Engineer: The target is a viral coil containing protein.

Target sequence: MDNITATLRNWYPVQCTNKEMVIYGACYGDIHERFPDGEIIHTSGVKNRPLKEGDVIKTRNSKYLLGKKAD

Starting nanobody: QVQLVESGGGLVQAGGSLRLSCAASGSFFIIFETGWYRQAPGKQRELVAVINANGRTNYADSVEGRSTISSDNAKNTVYLQLSSLKPEDTAVYYCNALVALSLSSERHGGYWGQGTQVTVSS

The predicted pose of the binder on its target:
């Protein structure tokens, strides 16, 4: 999987509308150096769907690899 | 924009209870975490309790077992139930929320309410 922007760890989804959610989590390995490792961020909106560890999520400007989900 | 308004403070005798409310309002916003903090005169503001959008909670040691934080997402309101109140719980209680104002941004900001006074008499 090429062009992963960053990995999100301890992530969970947050429903925003009937059709969109964001993913909240700790950002690691950001290739654009927007966030230091461990910074808590949320993604831009993505379509509602089930998510699991290992998924690659394409957002407006980024691709996130999902690590371990928050408990 | 988002605005947070606390309510439910007041004067109560030791051993009593109060429920504080933090109501969020505005056009469009996403709340990721809401925390209750308090500040007694001459002291630093300290965390009391926090709840995230996933429902996970954490409590400061000083109020664990005597407080419950909860949310009503339909009303965009977070509650802090305080019981077995002591004079040392006297403080201004503030809510703080970590909020995103749009779905096109990957950054969030912290917003504070104005605070509500809790006074516990002995």
């Amino acid at each position: 999987m090429d062009n992963i922007t960053a990995t999100l760890r301890n992530w969970y989804p947050v429903q925003c509308t009937n059709k969109e959610m964001v993913i909240y989590g700790a950002c690691y390995g950001d290739i654009h150096e927007r966030f230091p490792d461990g910074e808590i961020i949320h993604t831009s909106g993505v379509k509602n769907r089930p998510l699991k560890e290992g998924d690659v999520i394409k957002t407006r400007n980024s691709k996130y690899l999902l690590g371990k989900k928050a408990d | 924009q988002v605005q947070l308004v606390e309510s439910g403070g007041g004067l109560v005798q030791a051993g009593g209870s109060l429920r504080l409310s933090c109501a969020a309002s505005g056009s469009f916003f996403i709340i990721f975490e809401t925390g209750w903090y308090r500040q007694a005169p001459g002291k630093q503001r300290e965390l009391v309790a926090v709840i995230n959008a996933n429902g996970r909670t954490n409590y400061a040691d000083s109020v664990e077992g005597r407080s419950t934080i909860s949310s009503d997402n339909a009303k965009n309101t977070v509650y802090l139930q305080l019981s077995s109140l002591k004079p040392e719980d006297t403080a201004v209680y503030y809510c703080n929320a970590l909020v995103a104002l749009s779905l096109s941004s990957e950054r969030h900001g912290g917003y504070w309410g104005q605070g509500t006074q809790v006074t516990v008499s002995s």

Analyst: Every structure and outcome here is predicted, and nothing comes from a binding measurement.

Engineer: Numbering sequentially along each chain, what does p.Ser104His in the binder's CDR3 do?

Analyst: Predicted binding stays about the same, so the starting design remains the running best. A small hydroxyl side chain becomes an imidazole ring, but neither version settles on the target reliably enough to assign contacts.

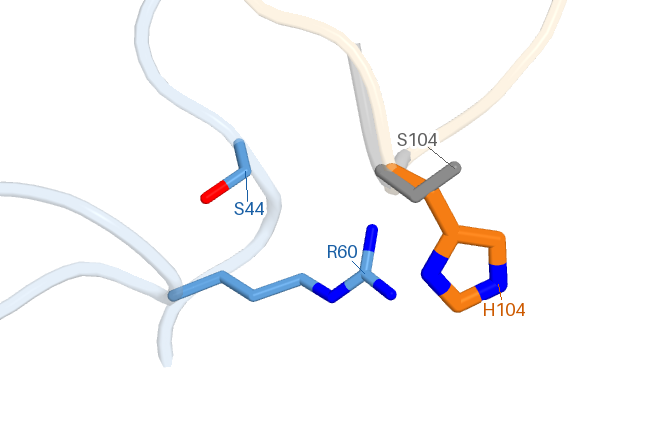
Close-up of p.Ser104His, with the old side chain in gray, the new one in orange, and target Ser44 and Arg60 in blue. Dashes in these pictures mark polar contacts in a single prediction; the text goes by what most predictions agree on, which may be fewer bonds.

Engineer: What about p.Arg56Gln in CDR2 with p.Ala100Gly in CDR3?

Analyst: This mutant is a poorer predicted binder and is dropped. It removes a positive charge from one loop and adds backbone flexibility to the other. With no dependable binding geometry, neither replacement can be singled out.

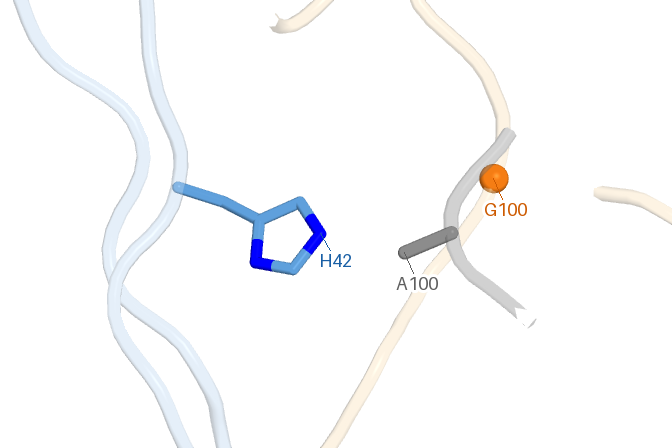
Close-up of p.Ala100Gly with target His42.

Engineer: And p.Asn54Trp in CDR2 with p.Ser102Tyr in CDR3?

Analyst: Predicted affinity falls, so neither is kept. Large aromatics offer more surface to bury than the small polar residues they replace, yet the binder's placement stays uncertain.

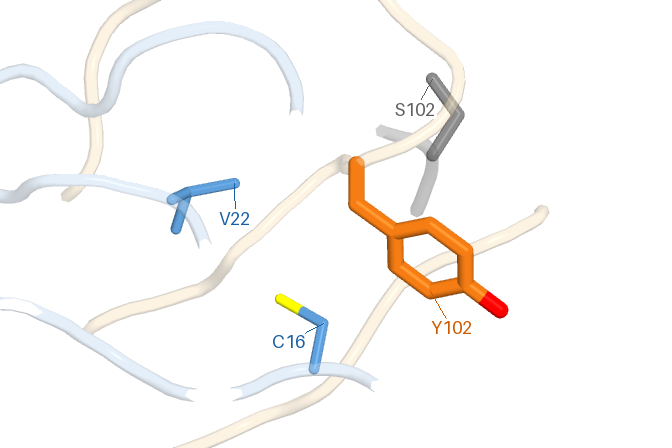
Close-up of p.Ser102Tyr with target Cys16 and Val22.

Engineer: How does CDR3 take p.Leu103Tyr, p.Ser104Ile and p.Ser105Asn together?

Analyst: The modelled interaction gets weaker, and the starting design stays. All three side chains grow, which might crowd the loop, but there are no trustworthy contacts to support that.

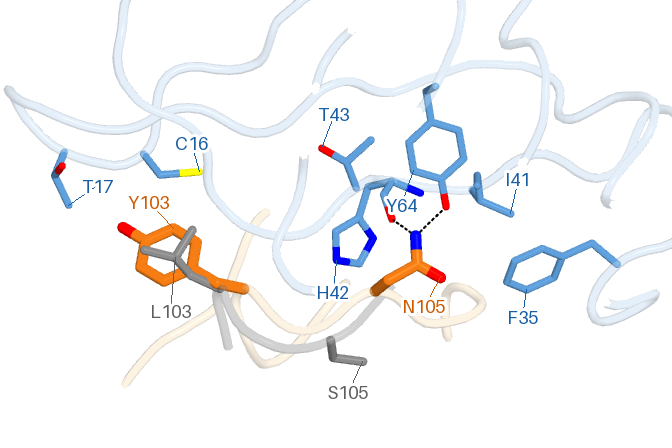
Close-up of p.Leu103Tyr and p.Ser105Asn with target residues including Cys16, His42 and Thr43.

Engineer: What comes of p.Glu33Ile in CDR1 with p.Glu106Pro in CDR3?

Analyst: The pair is inferior by the score and is discarded. Both carboxylates give way to nonpolar groups, and proline restricts the backbone. The docking is unresolved before and after, so the cause remains open.

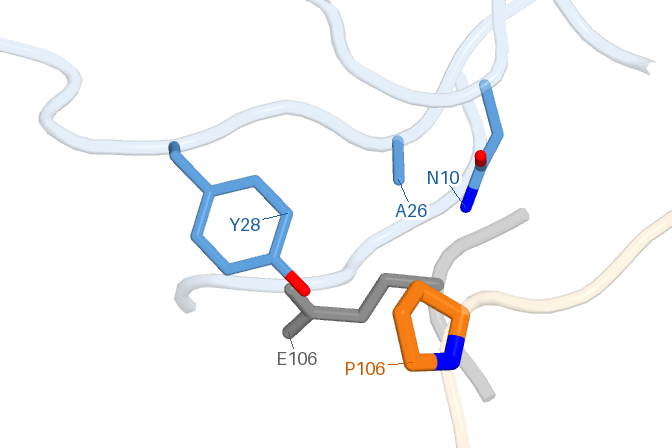
Close-up of p.Glu106Pro, with the old binder laid onto the new pose, and target Asn10, Ala26 and Tyr28.

Engineer: What does p.Ser105Thr do in CDR3?

Analyst: Predicted affinity is essentially unchanged, and Ser105 stays. Unlike the start, this mutant has a readable contact, a hydrogen bond from the Thr105 backbone to target His42. That bond does not involve the added methyl group.

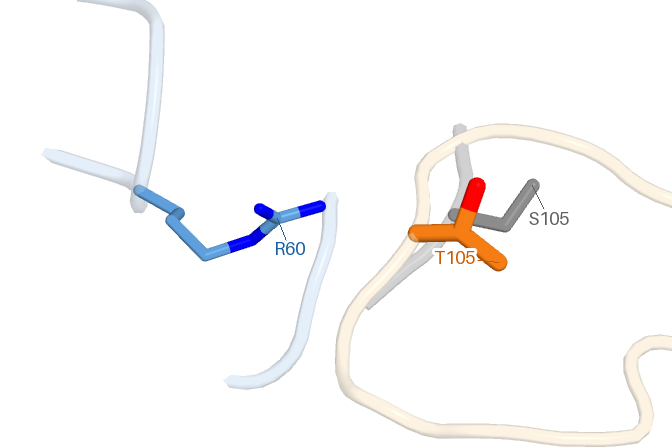
Close-up of p.Ser105Thr with target Arg60.

Engineer: And p.Phe32Thr in CDR1?

Analyst: It is about level by the score, so Phe32 is retained. An aromatic ring becomes a small polar group, but with neither binder convincingly placed, this says little about the ring's value in a formed interface.

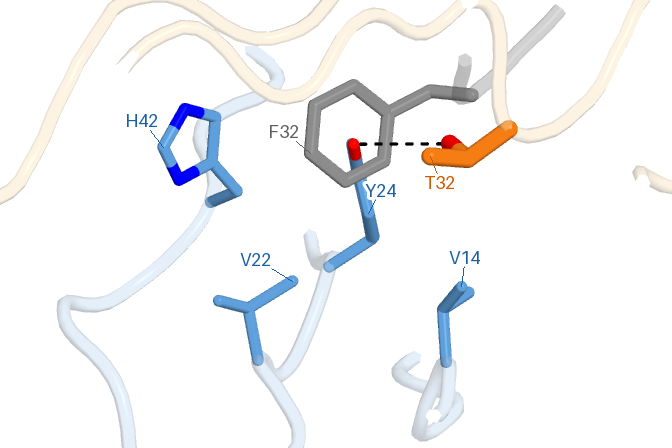
Close-up of p.Phe32Thr with target Val14, Val22, Tyr24 and His42.

Engineer: How does p.Asn52Tyr in CDR2 fare?

Analyst: Predicted binding is stronger, and this becomes the running best. The previously unsettled binder now has a credible placement, with Tyr52 grazing target Tyr12 on a strand. An aromatic neighbour may suit that ring better than a short amide, though so light a contact hardly explains the whole gain.

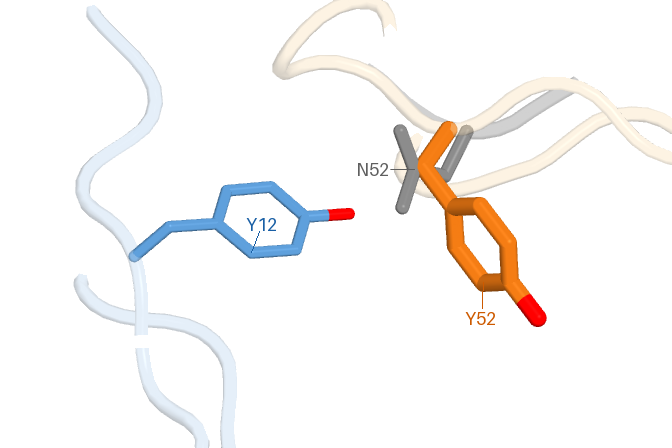
Close-up of p.Asn52Tyr with target Tyr12.

Engineer: With Tyr52 in place, what does p.Leu98Asp in CDR3 do?

Analyst: It makes a poorer predicted binder, so Leu98 stays. The leucine only brushes target Tyr24, but with aspartate the placement becomes uncertain again. A short carboxylate may be costly to strip of water beside that aromatic ring.

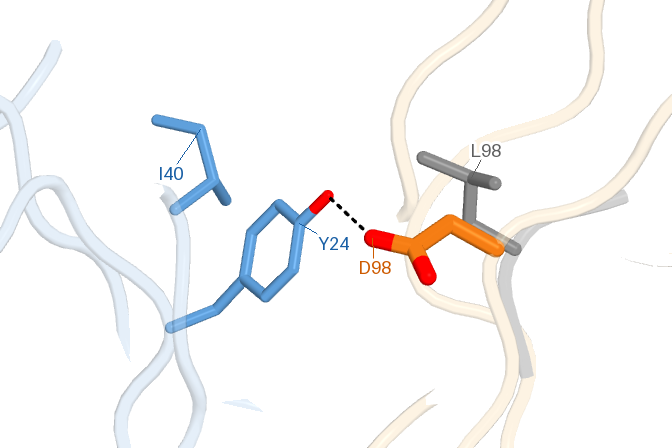
Close-up of p.Leu98Asp with target Tyr24 and Ile40.

Engineer: What about p.Phe32Val in CDR1 with p.Glu106Thr in CDR3?

Analyst: Predicted affinity falls sharply, and both are rejected. In the running best, Phe32 lies against target Val14, Val22, Tyr24 and His42, while its backbone hydrogen-bonds to target Tyr12. Binder Glu106 forms a salt bridge with target Arg34, hydrogen-bonds to target Thr59 and Tyr64, and rests against target Thr43, Ser44 and Tyr64.

The mutant has no reliable placement. Valine probably cannot cover the ring's patch, and threonine lacks glutamate's charge and reach, but their shares of the loss cannot be separated.

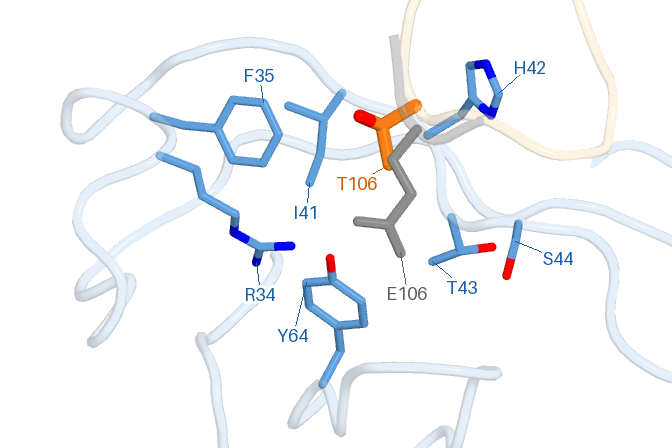
Close-up of p.Glu106Thr with target residues including Arg34, Thr43, Ser44 and Tyr64.

Engineer: What happens with p.His108Pro in CDR3?

Analyst: The modelled interaction gets much stronger, giving a new running best. His108 contacts target Ile40, whereas Pro108 lies along the target strand at Ile40, Ile41 and His42. Binder Glu106 gains a backbone-to-backbone hydrogen bond with target His42, and binder Ile30 and Tyr52 settle against target Val14 and Tyr12, respectively. Proline's rigid, nonpolar ring plausibly suits the isoleucines while holding the loop in a shape that pairs with the strand.

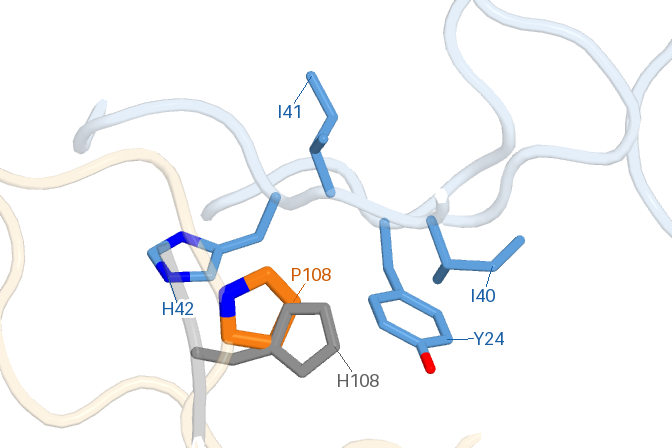
Close-up of p.His108Pro with target Tyr24, Ile40, Ile41 and His42.

Engineer: On that background, how does p.Ala100Val in CDR3 do?

Analyst: Predicted binding is far weaker, so Ala100 stays. Either side chain touches target His42, but with valine, binder Glu106 loses its backbone bond to that histidine and binder Ile30 loses its packing against target Val14. New contacts, from binder Ser104 to target Arg60 and from Glu106 to target Ser44 and Thr59, do not compensate. The branched side chain may push the loop out of register.

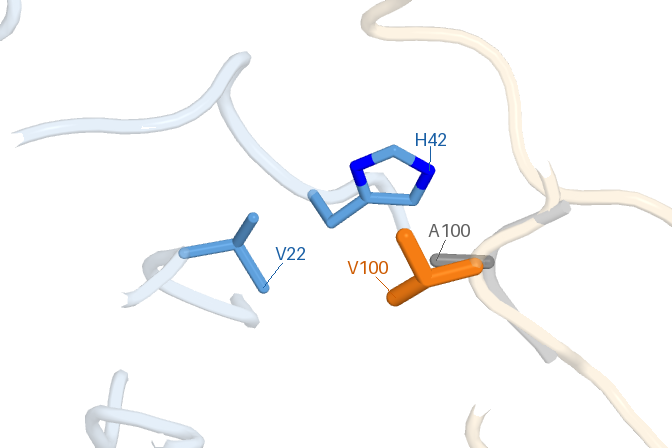
Close-up of p.Ala100Val with target Val22 and His42.

Engineer: And p.Leu98Arg in CDR3?

Analyst: Predicted affinity rises, and Arg98 joins the running best. Where leucine skims target Tyr24, arginine lightly touches both it and target Ile40, and binder Pro108 gains packing against the same tyrosine. Given the earlier loss with aspartate, length or positive charge may help here, although these faint contacts cannot tell which.

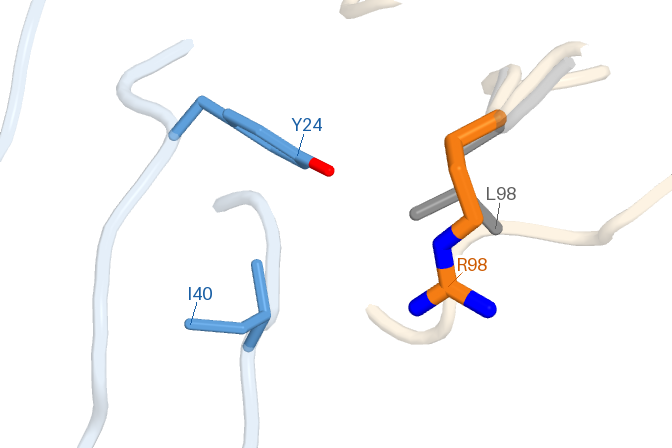
Close-up of p.Leu98Arg with target Tyr24 and Ile40.

Engineer: What about p.Phe29Leu in CDR1 with p.Tyr52Phe and p.Asn54Asp in CDR2?

Analyst: This mutant is superior by the score, and all three are carried forward. Binder position 29 has no persistent contact either way, and positions 52 and 54 lean on target Tyr12 before and after. Binder Arg56 gains contact with target Asp71, while packing is lost between binder Ile30 and target Val14, and between binder Leu103 and target Glu20 and Gly45. These shifts do not clearly explain the gain or point to one replacement.

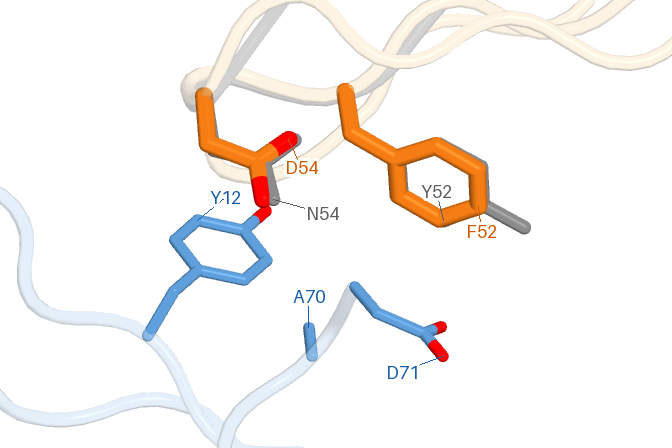
Close-up of p.Asn54Asp and p.Tyr52Phe with target Tyr12, Ala70 and Asp71.

Engineer: How about p.Arg56Lys in CDR2 with p.Glu106Asp and p.Pro108Thr in CDR3?

Analyst: The result is a much poorer predicted binder, and none is kept. Lys56 only grazes target Asp71. Asp106 preserves the salt bridge to target Arg34 and hydrogen-bonds to target Ser44, Ser62 and Tyr64, but loses the backbone pairing with target His42. Thr108 hydrogen-bonds to that histidine's backbone, giving up proline's packing along the strand.

Binder Arg107 also trades its bond to target Arg34 for one to target His42, and binder Ala53 loses its packing on target Tyr12. The new polar contacts seem a poor substitute for the old fit, though no replacement is isolated.

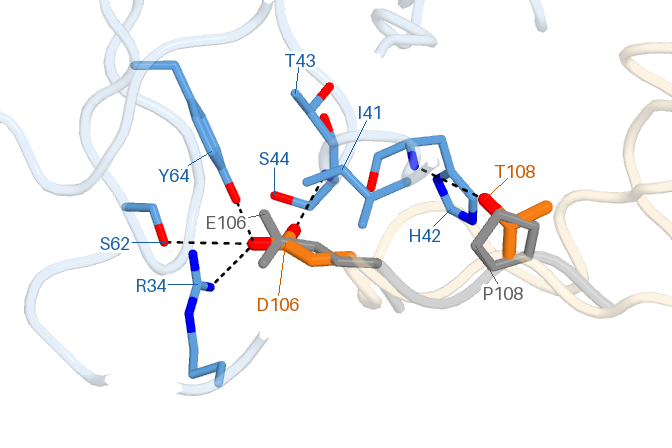
Close-up of p.Glu106Asp and p.Pro108Thr with target residues including Arg34, Ile41, His42 and Tyr64.

Engineer: What do p.Ile30Ala in CDR1 and p.Phe52Tyr in CDR2 do?

Analyst: The modelled interaction gets stronger, and both enter the running best. Ile30 sits against target Cys16, whereas Ala30 just skims target Val14, Gln15 and Cys16. The restored Tyr52 meets target Tyr12, as phenylalanine does.

Binder Leu29 now reaches target Cys16, binder Ala53 shifts from target Tyr12 to Val14, and binder Leu103 regains target Glu20. Binder Ala100 and Glu106 lose their packing against target His42. A smaller residue 30 may let its neighbours settle, but the hydroxyl at 52 could also contribute.

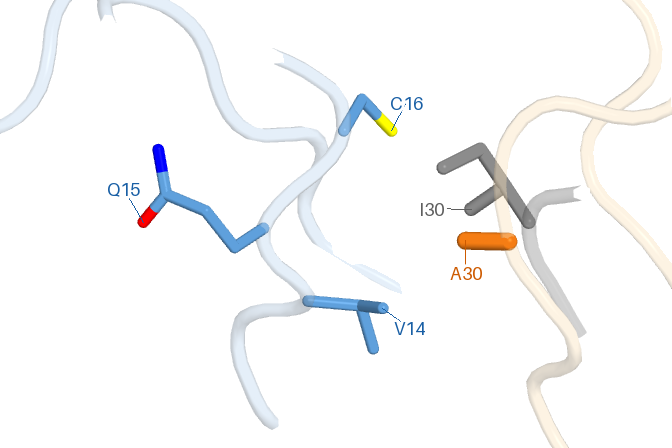
Close-up of p.Ile30Ala with target Val14, Gln15 and Cys16.

Engineer: Which design is best overall?

Analyst: That mutant, a far better predicted binder than the start, with a confidently modelled interface. It carries p.Phe29Leu, p.Ile30Ala, p.Asn52Tyr, p.Asn54Asp, p.Leu98Arg and p.His108Pro.

Final sequence: QVQLVESGGGLVQAGGSLRLSCAASGSFLAIFETGWYRQAPGKQRELVAVIYADGRTNYADSVEGRSTISSDNAKNTVYLQLSSLKPEDTAVYYCNARVALSLSSERPGGYWGQGTQVTVSS

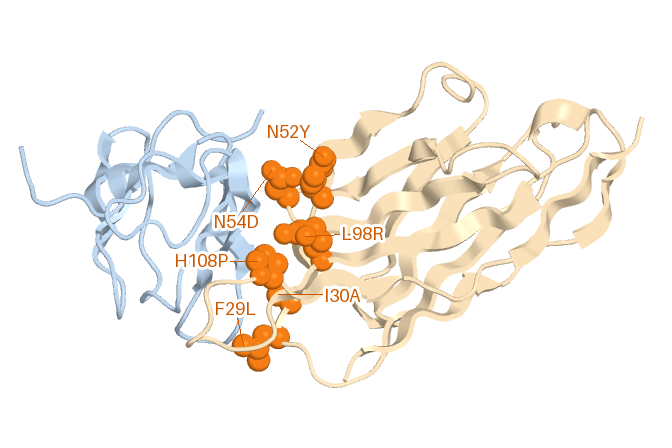
The whole final complex, with the target in pale blue, the binder in pale orange, and side chains that differ from the start as orange spheres.

Engineer: So what does this target want from a binder?

Analyst: The predictions favor a CDR3 fitted along the target strand from Ile40 to His42. That means a rigid, nonpolar proline at binder position 108, with the backbones of Ser105 and Glu106 bonded to target His42. The long acidic side chain of Glu106 reaches target Arg34 and Tyr64, while binder Leu103 and Arg107 add packing against target Cys16 and Phe35, respectively. At binder position 98 they favor arginine, which in the final model hydrogen-bonds to target Tyr24 and the backbone of target Ile40.

In the other loops, they favor aromatic rings: Phe32 over target Val14, Val22, Tyr24 and His42, and tyrosine or phenylalanine at 52 beside target Tyr12. Binder Glu33 adds a hydrogen bond to target Tyr24. Binder Leu29, Ala30 and Asp54 are supported only in combinations.

The predictions disfavor valine in place of the small Ala100, and aspartate at 98. Shortening Glu106 together with replacing Phe32 or Pro108 also looks best avoided, since predicted binding is far weaker in those mutants, even where the salt bridge survives.